# Side-chain replacements in a minibinder for MiaA

Our target is the tRNA (adenosine(37)-N6)-dimethylallyltransferase MiaA from Ligilactobacillus salivarius.

Target sequence: ISSVTLKGIIAMEKNGKERLWEELAKLDIVAARKIPINNSRRVIRALEVIEQTGRLFSEQHDESNEEFEPLLIGLNTQRSTLYERINKRVDIMIQTGLIEEAKYLYDLGGATLPAGKGIGYKEFYPYFDGEISKDEAIELVKRNSRRYAKRQLTWFRNKMNVVWFDLVNNPEDIKKIYKLIDDWI

Starting binder: MSFLDKKISDLLKEKNGISVLYPDNDDEEDKKYRKEIFDYLKEAIGGEVEKFSISNDVEVEHFKR

The two are predicted to dock like this:
Amino acid sequence: ISSVTLKGIIAMEKNGKERLWEELAKLDIVAARKIPINNSRRVIRALEVIEQTGRLFSEQHDESNEEFEPLLIGLNTQRSTLYERINKRVDIMIQTGLIEEAKYLYDLGGATLPAGKGIGYKEFYPYFDGEISKDEAIELVKRNSRRYAKRQLTWFRNKMNVVWFDLVNNPEDIKKIYKLIDDWI
Amino acid sequence: MSFLDKKISDLLKEKNGISVLYPDNDDEEDKKYRKEIFDYLKEAIGGEVEKFSISNDVEVEHFKR
Repeated sequence: ISSVTLKGIIAMEKNGKERLWEELAKLDIVAARKIPINNSRRVIRALEVIEQTGRLFSEQHDESNEEFEPLLIGLNTQRSTLYERINKRVDIMIQTGLIEEAKYLYDLGGATLPAGKGIGYKEFYPYFDGEISKDEAIELVKRNSRRYAKRQLTWFRNKMNVVWFDLVNNPEDIKKIYKLIDDWI
Repeated sequence: MSFLDKKISDLLKEKNGISVLYPDNDDEEDKKYRKEIFDYLKEAIGGEVEKFSISNDVEVEHFKR
């Protein structure tokens, strides 16, 4: 660890991000103006490069001309855990008035309304009609929600470059996320 | 795909941004990890932050450089 990196960490802890940015501005005002004060990692990196090379950071990096590819981080877990969470969310929504909302939409026109066609509302219409029980409608909401989540995940995996992490089952992987972010910066 | 979903897809493809996609739930452990990551990103990037929903179950937090 360089002496500038250690000094930068200590200065941030004692003097705040503004003081750290000011130290960079004394050495390399062009770099300081391009780096947000709140972005202490970039400020420290610039200071480190100046110390290591003996040259201005702004002359070694032209950040005004750099473009960074989008980085997409997905937080997900095993399907069984995801489905348990979806089921619990439905139970909470019911406790907080979901069925009453569905009844309101049903009375206004139900499936003839765009808002009335959604998962969580439409499943209750047969219940209001007397065709199924409340519990059957609730299970349909849960099933449709799980199926929708599966389709969303499949879409993201197939159409977007998402790097997926399961922190519930692998909490130590948060360090990999930090490294991925640090490498992107 | 709705109009909002198209706008979100375009935002996620924009350069100079980091997006975190996560399920919206009340699990305290998930909230803890999300907070740690979001705090890390705010400190590291120090730019604009935007939050939007893809669906009832999936959120996006977008950090622009």

Every structure and effect we discuss is a prediction, and none rests on a binding measurement.

## Step 1: Glu36 to Asp

We begin in the binder's second helix, where Glu36 rests against the target's Ile174. The replacement, Asp, keeps the charge and is one carbon shorter.

The two designs rank about level, so the starting sequence remains our best so far, which I'll call the incumbent. Asp36 only grazes the target's Ile174 and Tyr178, suggesting that the glutamate's packing contributes little.

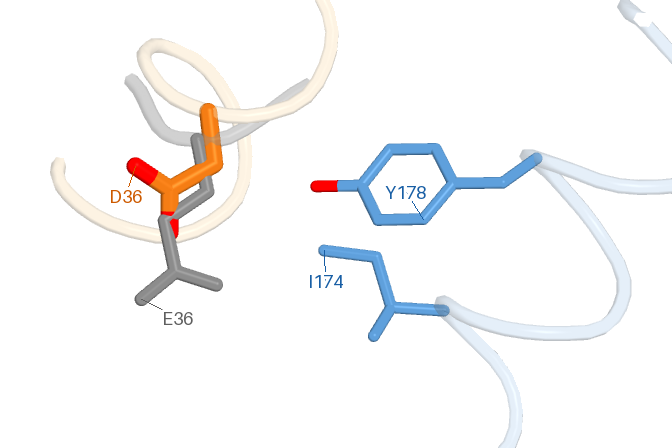
Glu36 to Asp beside the target's Ile174 and Tyr178, with the old side chain in gray, the new one in orange and target residues in blue. These views use one predicted model apiece and draw its polar contacts as dashes; the description keeps to bonds found in a majority of the models.

## Step 2: Leu21 to Ile

Leu21 sits in the binder's first strand. Its backbone hydrogen-bonds to the target's Ile73 and Leu75, while its side chain meets Leu72 and Phe156. We try its isomer, Ile.

This design ranks higher and becomes the incumbent. Ile21 keeps those contacts and adds the target's Val162. Nearby, binder Pro23 now settles against the target's Asn76, Leu82 and Leu153, although some polar links to Arg85 and Arg89 disappear. Isoleucine branches at its beta carbon and favors strands, so it may seat this segment better on the hydrophobic surface.

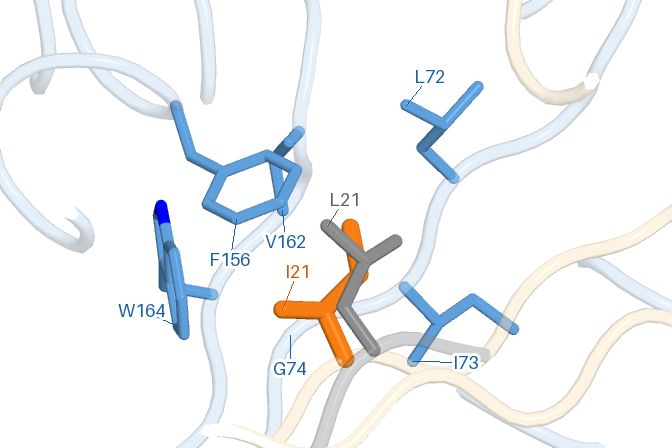
Leu21 to Ile among the target's Leu72, Ile73, Gly74, Phe156, Val162 and Trp164.

## Step 3: Asn16 to Asp

Just before that strand, binder Asn16 hydrogen-bonds to the backbone of the target's Phe68. Asp offers a similar shape with a negative charge.

Predicted affinity is essentially unchanged, and we keep the incumbent. Asp16 loses the hydrogen bonds and merely brushes the target's Phe68 and Trp184, while binder Lys15 loses its salt bridge to Glu69. Apparently these loop contacts are dispensable.

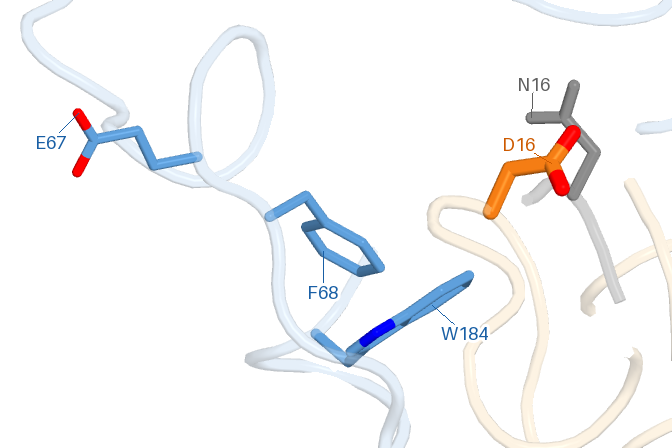
Asn16 to Asp near the target's Glu67, Phe68 and Trp184.

## Step 4: Asp24 to Asn

In the loop after the strand, binder Asp24 forms a salt bridge with the target's Arg85. What happens with Asn, its neutral counterpart?

The ranking hardly moves, and the incumbent stays. Asn24 makes only glancing contact with the target's Arg89, and binder Asp26 also loses its bridge to Arg85. Exposed charge pairs compete with water, which may be why losing them costs so little.

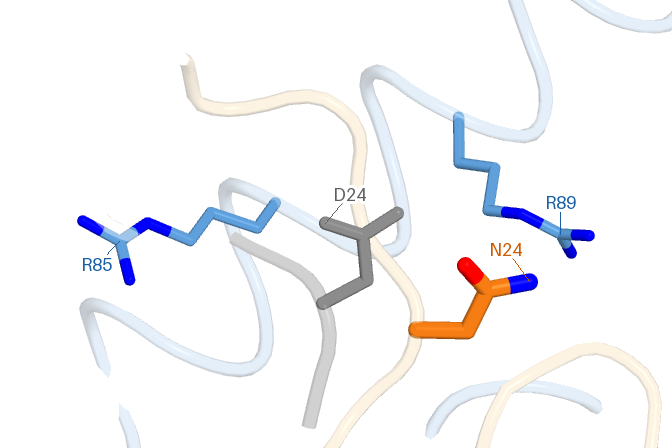
Asp24 to Asn with the target's Arg85 and Arg89.

## Step 5: Ile18 to Arg

Back in the first strand, binder Ile18 lies against the target's Leu71 and Trp184. The replacement is Arg, long and positively charged.

The variant ranks far lower and is dropped. The prediction finds no reliable arrangement for the complex, so we have no new contacts to read. My inference is that this hydrophobic site cannot accommodate a charge, which would have to give up water without a good partner in return.

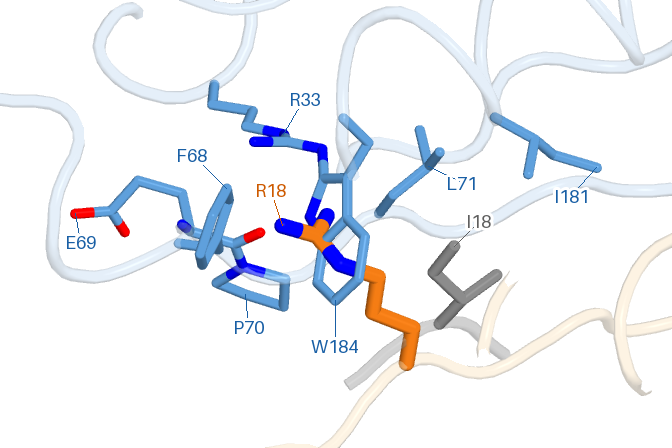
Ile18 to Arg, with the variant superimposed on the earlier design's pose, near target residues including Phe68, Leu71, Ile181 and Trp184.

## Step 6: Asp27 to Glu

Binder Asp27, another loop residue, only skims the target's Thr81 and Val168. Glu extends it by one carbon.

By the score, this design is inferior, so the incumbent holds. Glu27 reaches the target's Arg85, and binder Asp24 gains a salt bridge to Arg89. However, binder Pro23 leaves the target's Asn76 and Leu153, and binder Asn25 leaves Thr81. The loop seems to trade close packing for less useful contacts with the arginines.

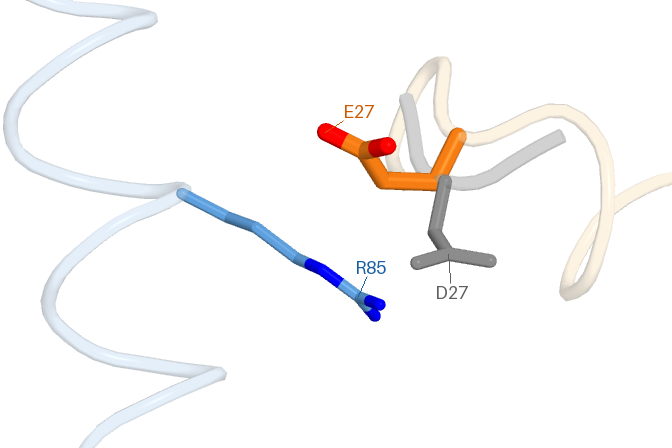
Asp27 to Glu beside the target's Arg85, with the old binder overlaid on the new pose.

## Step 7: Asn16 to Val

We return to binder Asn16 and its hydrogen bonds with the target's Phe68, this time substituting a small hydrophobic residue, Val.

It ranks alongside the incumbent, which we retain. Val16 has no consistent contact with the target, and binder Lys15 loses its salt bridges to Glu67 and Glu69. Since both Asp and Val are tolerated, position 16 probably bears little load.

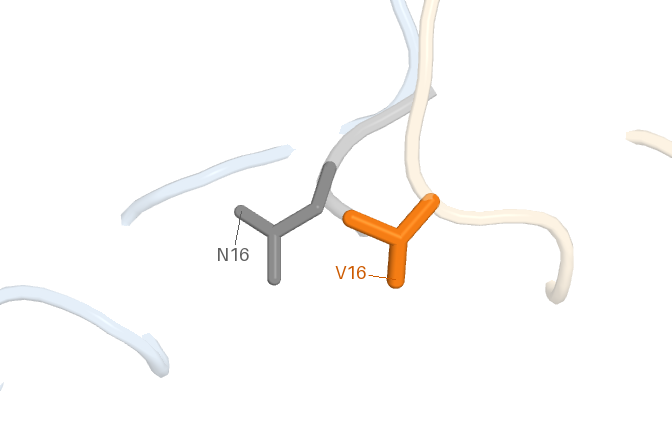
Asn16 to Val, with the old binder overlaid on the new pose and no target residue near enough to draw.

## Step 8: Arg65 to Trp

The binder's last residue, Arg65, lies against the target's Phe68 and Trp184. We exchange its flexible, charged side chain for the rigid rings of Trp.

Predicted affinity is much lower, and we discard the replacement. Trp65 still meets the target's Trp184, but touches Pro36 in place of Phe68. Farther away, binder Pro23 loses the target's Asn76 and Leu153, and binder Ile21 loses Leu72. The bulky rings may shift the binder's seating, though these contacts don't fully explain so large a drop.

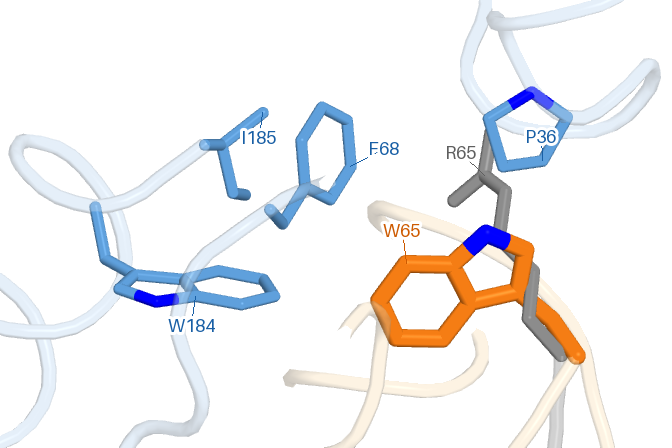
Arg65 to Trp with the target's Pro36, Phe68, Trp184 and Ile185.

## Step 9: Lys15 to Tyr

Binder Lys15, in the loop before the first strand, touches the target's Glu67 and forms salt bridges with it and Glu69. Tyr is aromatic and uncharged.

Neither design is clearly superior by the score, so the incumbent continues. Tyr15 just reaches the target's Pro70. The bridges are gone, as are the hydrogen bonds from binder Asn16 to Phe68. Again, the polar contacts along this edge look optional.

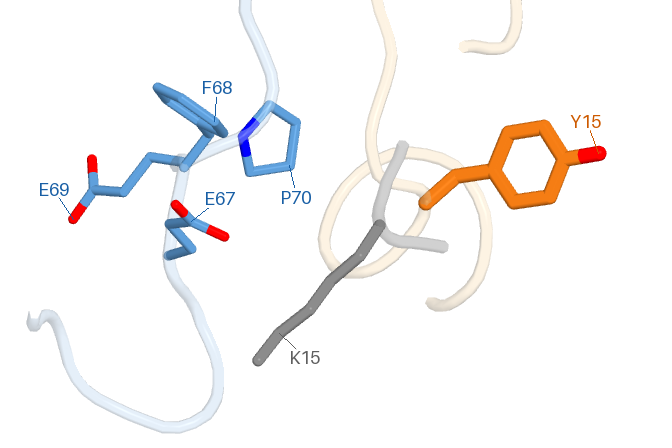
Lys15 to Tyr alongside the target's Glu67, Phe68, Glu69 and Pro70.

## Step 10: Asp26 to Leu

Binder Asp26 pairs with the target's Arg85 from the loop after the first strand. Here we put in the hydrophobic Leu.

The design ranks lower and is set aside. Leu26 leans on the target's Arg89, while binder Asp27 and Asp30 take up salt bridges with Arg85. Meanwhile, binder Pro23 loses the target's Asn76, Leu82 and Leu153. Recall that the Asp26 bridge vanished in step 4 without a clear penalty, so the lost proline packing is the likelier cause.

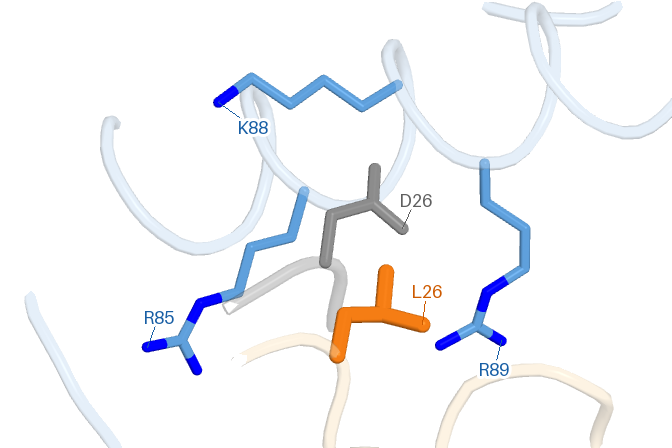
Asp26 to Leu near the target's Arg85, Lys88 and Arg89.

## Step 11: Lys13 to Leu

Now to the binder's first helix, where Lys13 rests on the target's Met160. The replacement is Leu.

We see about the same predicted affinity and stay with the incumbent. Leu13 rests on that methionine too. Presumably lysine's hydrocarbon stem already supplies what this contact needs.

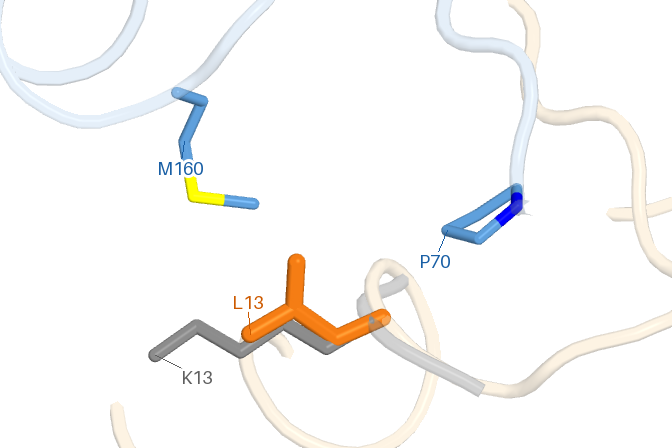
Lys13 to Leu by the target's Pro70 and Met160, with the old binder overlaid on the new pose.

## Step 12: Met1 to Gln

At the binder's amino terminus, Met1 makes light contact with the target's Trp155. Gln is similar in length but more polar.

The result is a near tie in rank, leaving the incumbent in place. Gln1 touches the tryptophan just as lightly. A chain end so loosely engaged probably has little to gain or lose.

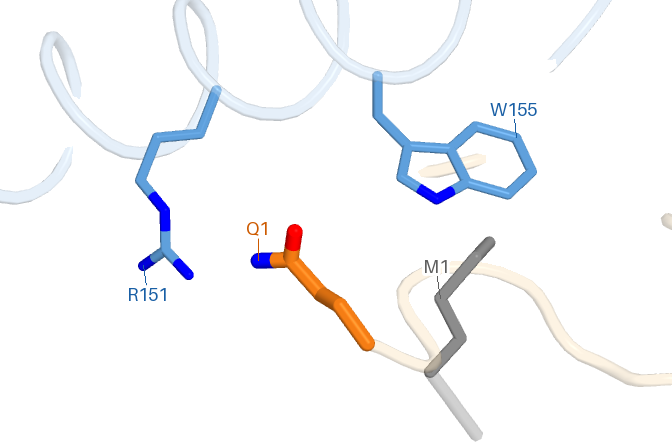
Met1 to Gln near the target's Arg151 and Trp155, with the old binder overlaid on the new pose.

## Step 13: Ser19 to Met

Binder Ser19 sits midway along the first strand, its backbone hydrogen-bonded to the target's Leu71 and Ile73. We give it the longer side chain of Met.

The variant ranks much as the incumbent does and is not carried forward. Met19 preserves the backbone bonds and adds packing against the target's Leu72. But binder Leu12 loses the target's Phe156, and binder Lys13 loses Met160, so the gain may be offset in the first helix.

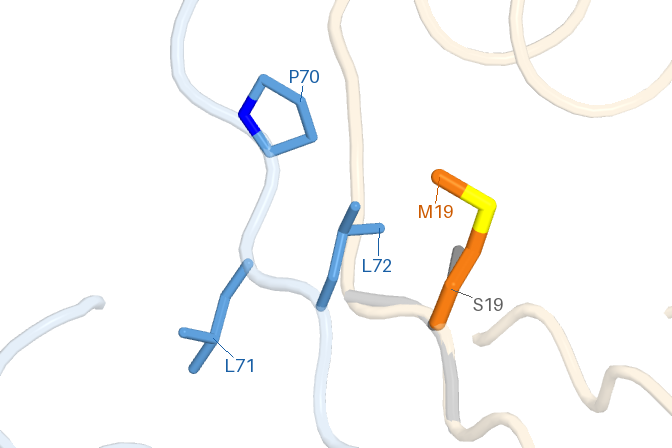
Ser19 to Met beside the target's Pro70, Leu71 and Leu72, with the old binder overlaid on the new pose.

## Step 14: Ala44 to Ser

Late in the binder's second helix, Ala44 sits at the limit of contact with the target's Ile185. Ser adds a hydroxyl group.

There is no real change in predicted affinity, and the incumbent stands. Ser44 brushes the target's Pro36, Asn38, Asn39 and Ile185, but the hydroxyl appears to find no firm partner.

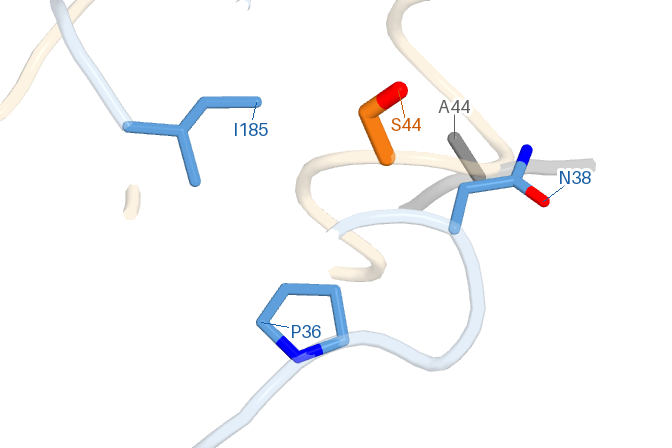
Ala44 to Ser with the target's Pro36, Asn38 and Ile185.

## Step 15: Val58 to Ile

In the binder's third strand, Val58 packs against Leu153 on a target helix. Ile keeps the beta branch and adds one carbon.

This design is superior by the score and takes over as the incumbent, carrying Ile21 with it. Ile58 holds on to the target's Leu153 and also reaches Gln152, with no contact changes noted elsewhere. The extra carbon likely fills a little space without disturbing its neighbors.

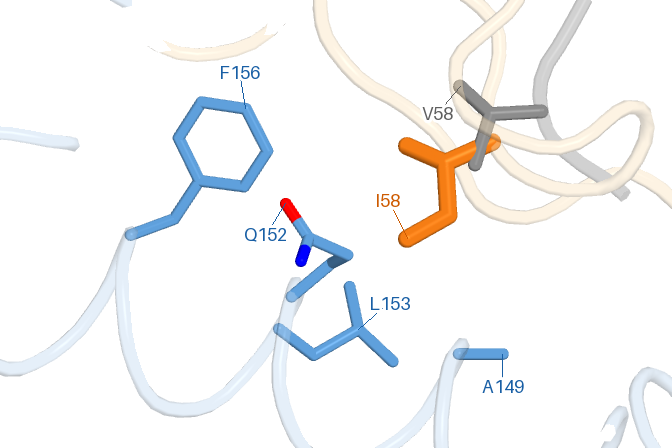
Val58 to Ile among the target's Ala149, Gln152, Leu153 and Phe156.

## Step 16: Ile45 to Tyr

Binder Ile45, in the second helix, hydrogen-bonds through its backbone to the target's Asn39. We replace it with the larger, aromatic Tyr.

Predicted affinity is lower, so we keep the incumbent. Tyr45 packs against the target's Ile181 and hydrogen-bonds to that residue's backbone, but the link to Asn39 is gone. Perhaps the ring displaces the end of the helix; the contacts alone don't settle it.

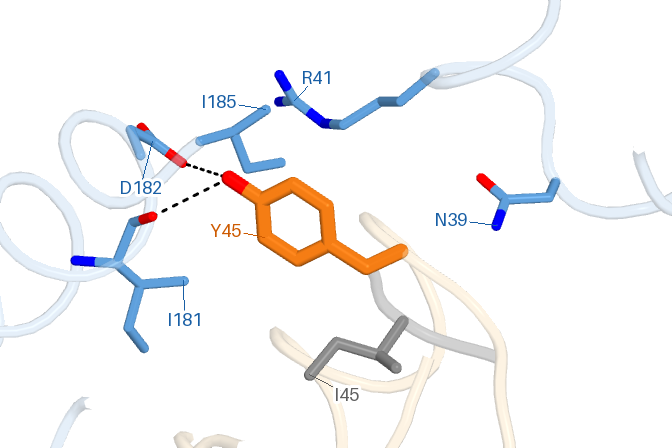
Ile45 to Tyr near the target's Asn39, Arg41, Ile181, Asp182 and Ile185.

## What MiaA wants from a binder

The best design overall carries two replacements, Leu21 to Ile and Val58 to Ile. It ranks far higher than the start, and its interface is predicted with confidence.

Final binder: MSFLDKKISDLLKEKNGISVIYPDNDDEEDKKYRKEIFDYLKEAIGGEVEKFSISNDIEVEHFKR

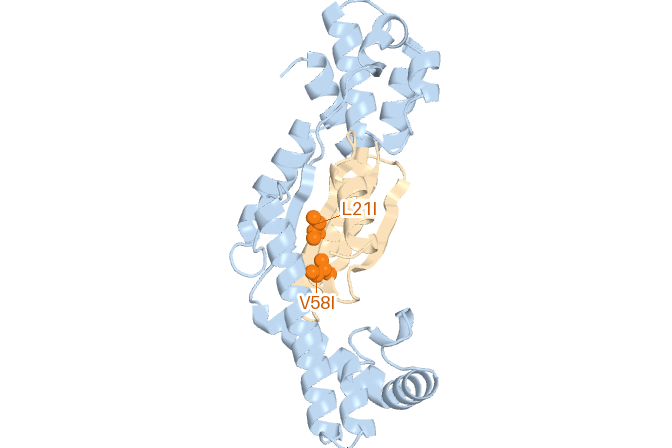
The whole final complex, with the target in pale blue, the binder in pale orange and the side chains that differ from the start as orange spheres.

The predictions favor a binder strand, residues 17 to 21, paired by backbone hydrogen bonds with the target's Leu71, Ile73 and Leu75. They favor hydrophobic, beta-branched side chains at binder position 18, against Leu71 and Trp184, at 21, against Phe156, and at 58, against Gln152 and Leu153. Binder Pro23 seems worth keeping seated on the target's Asn76, Leu82 and Leu153, since several lower-ranked designs loosen it.

Binder Leu12 adds hydrophobic packing on the target's Leu72, Phe156 and Met160, while Tyr33, Ile37, Tyr40 and Leu41 cover the target's stretch from Leu167 to Asp182. Those positions were never varied, so their importance is inferred from contacts alone.

The replacements tried at binder positions 1, 13, 15, 16, 19, 24, 36 and 44 make little predicted difference, and individual surface salt bridges appear expendable. What the predictions disfavor is Arg at the hydrophobic position 18, bulky aromatics at 45 and 65, and loop changes at 26 and 27 that gain arginine contacts while unseating Pro23.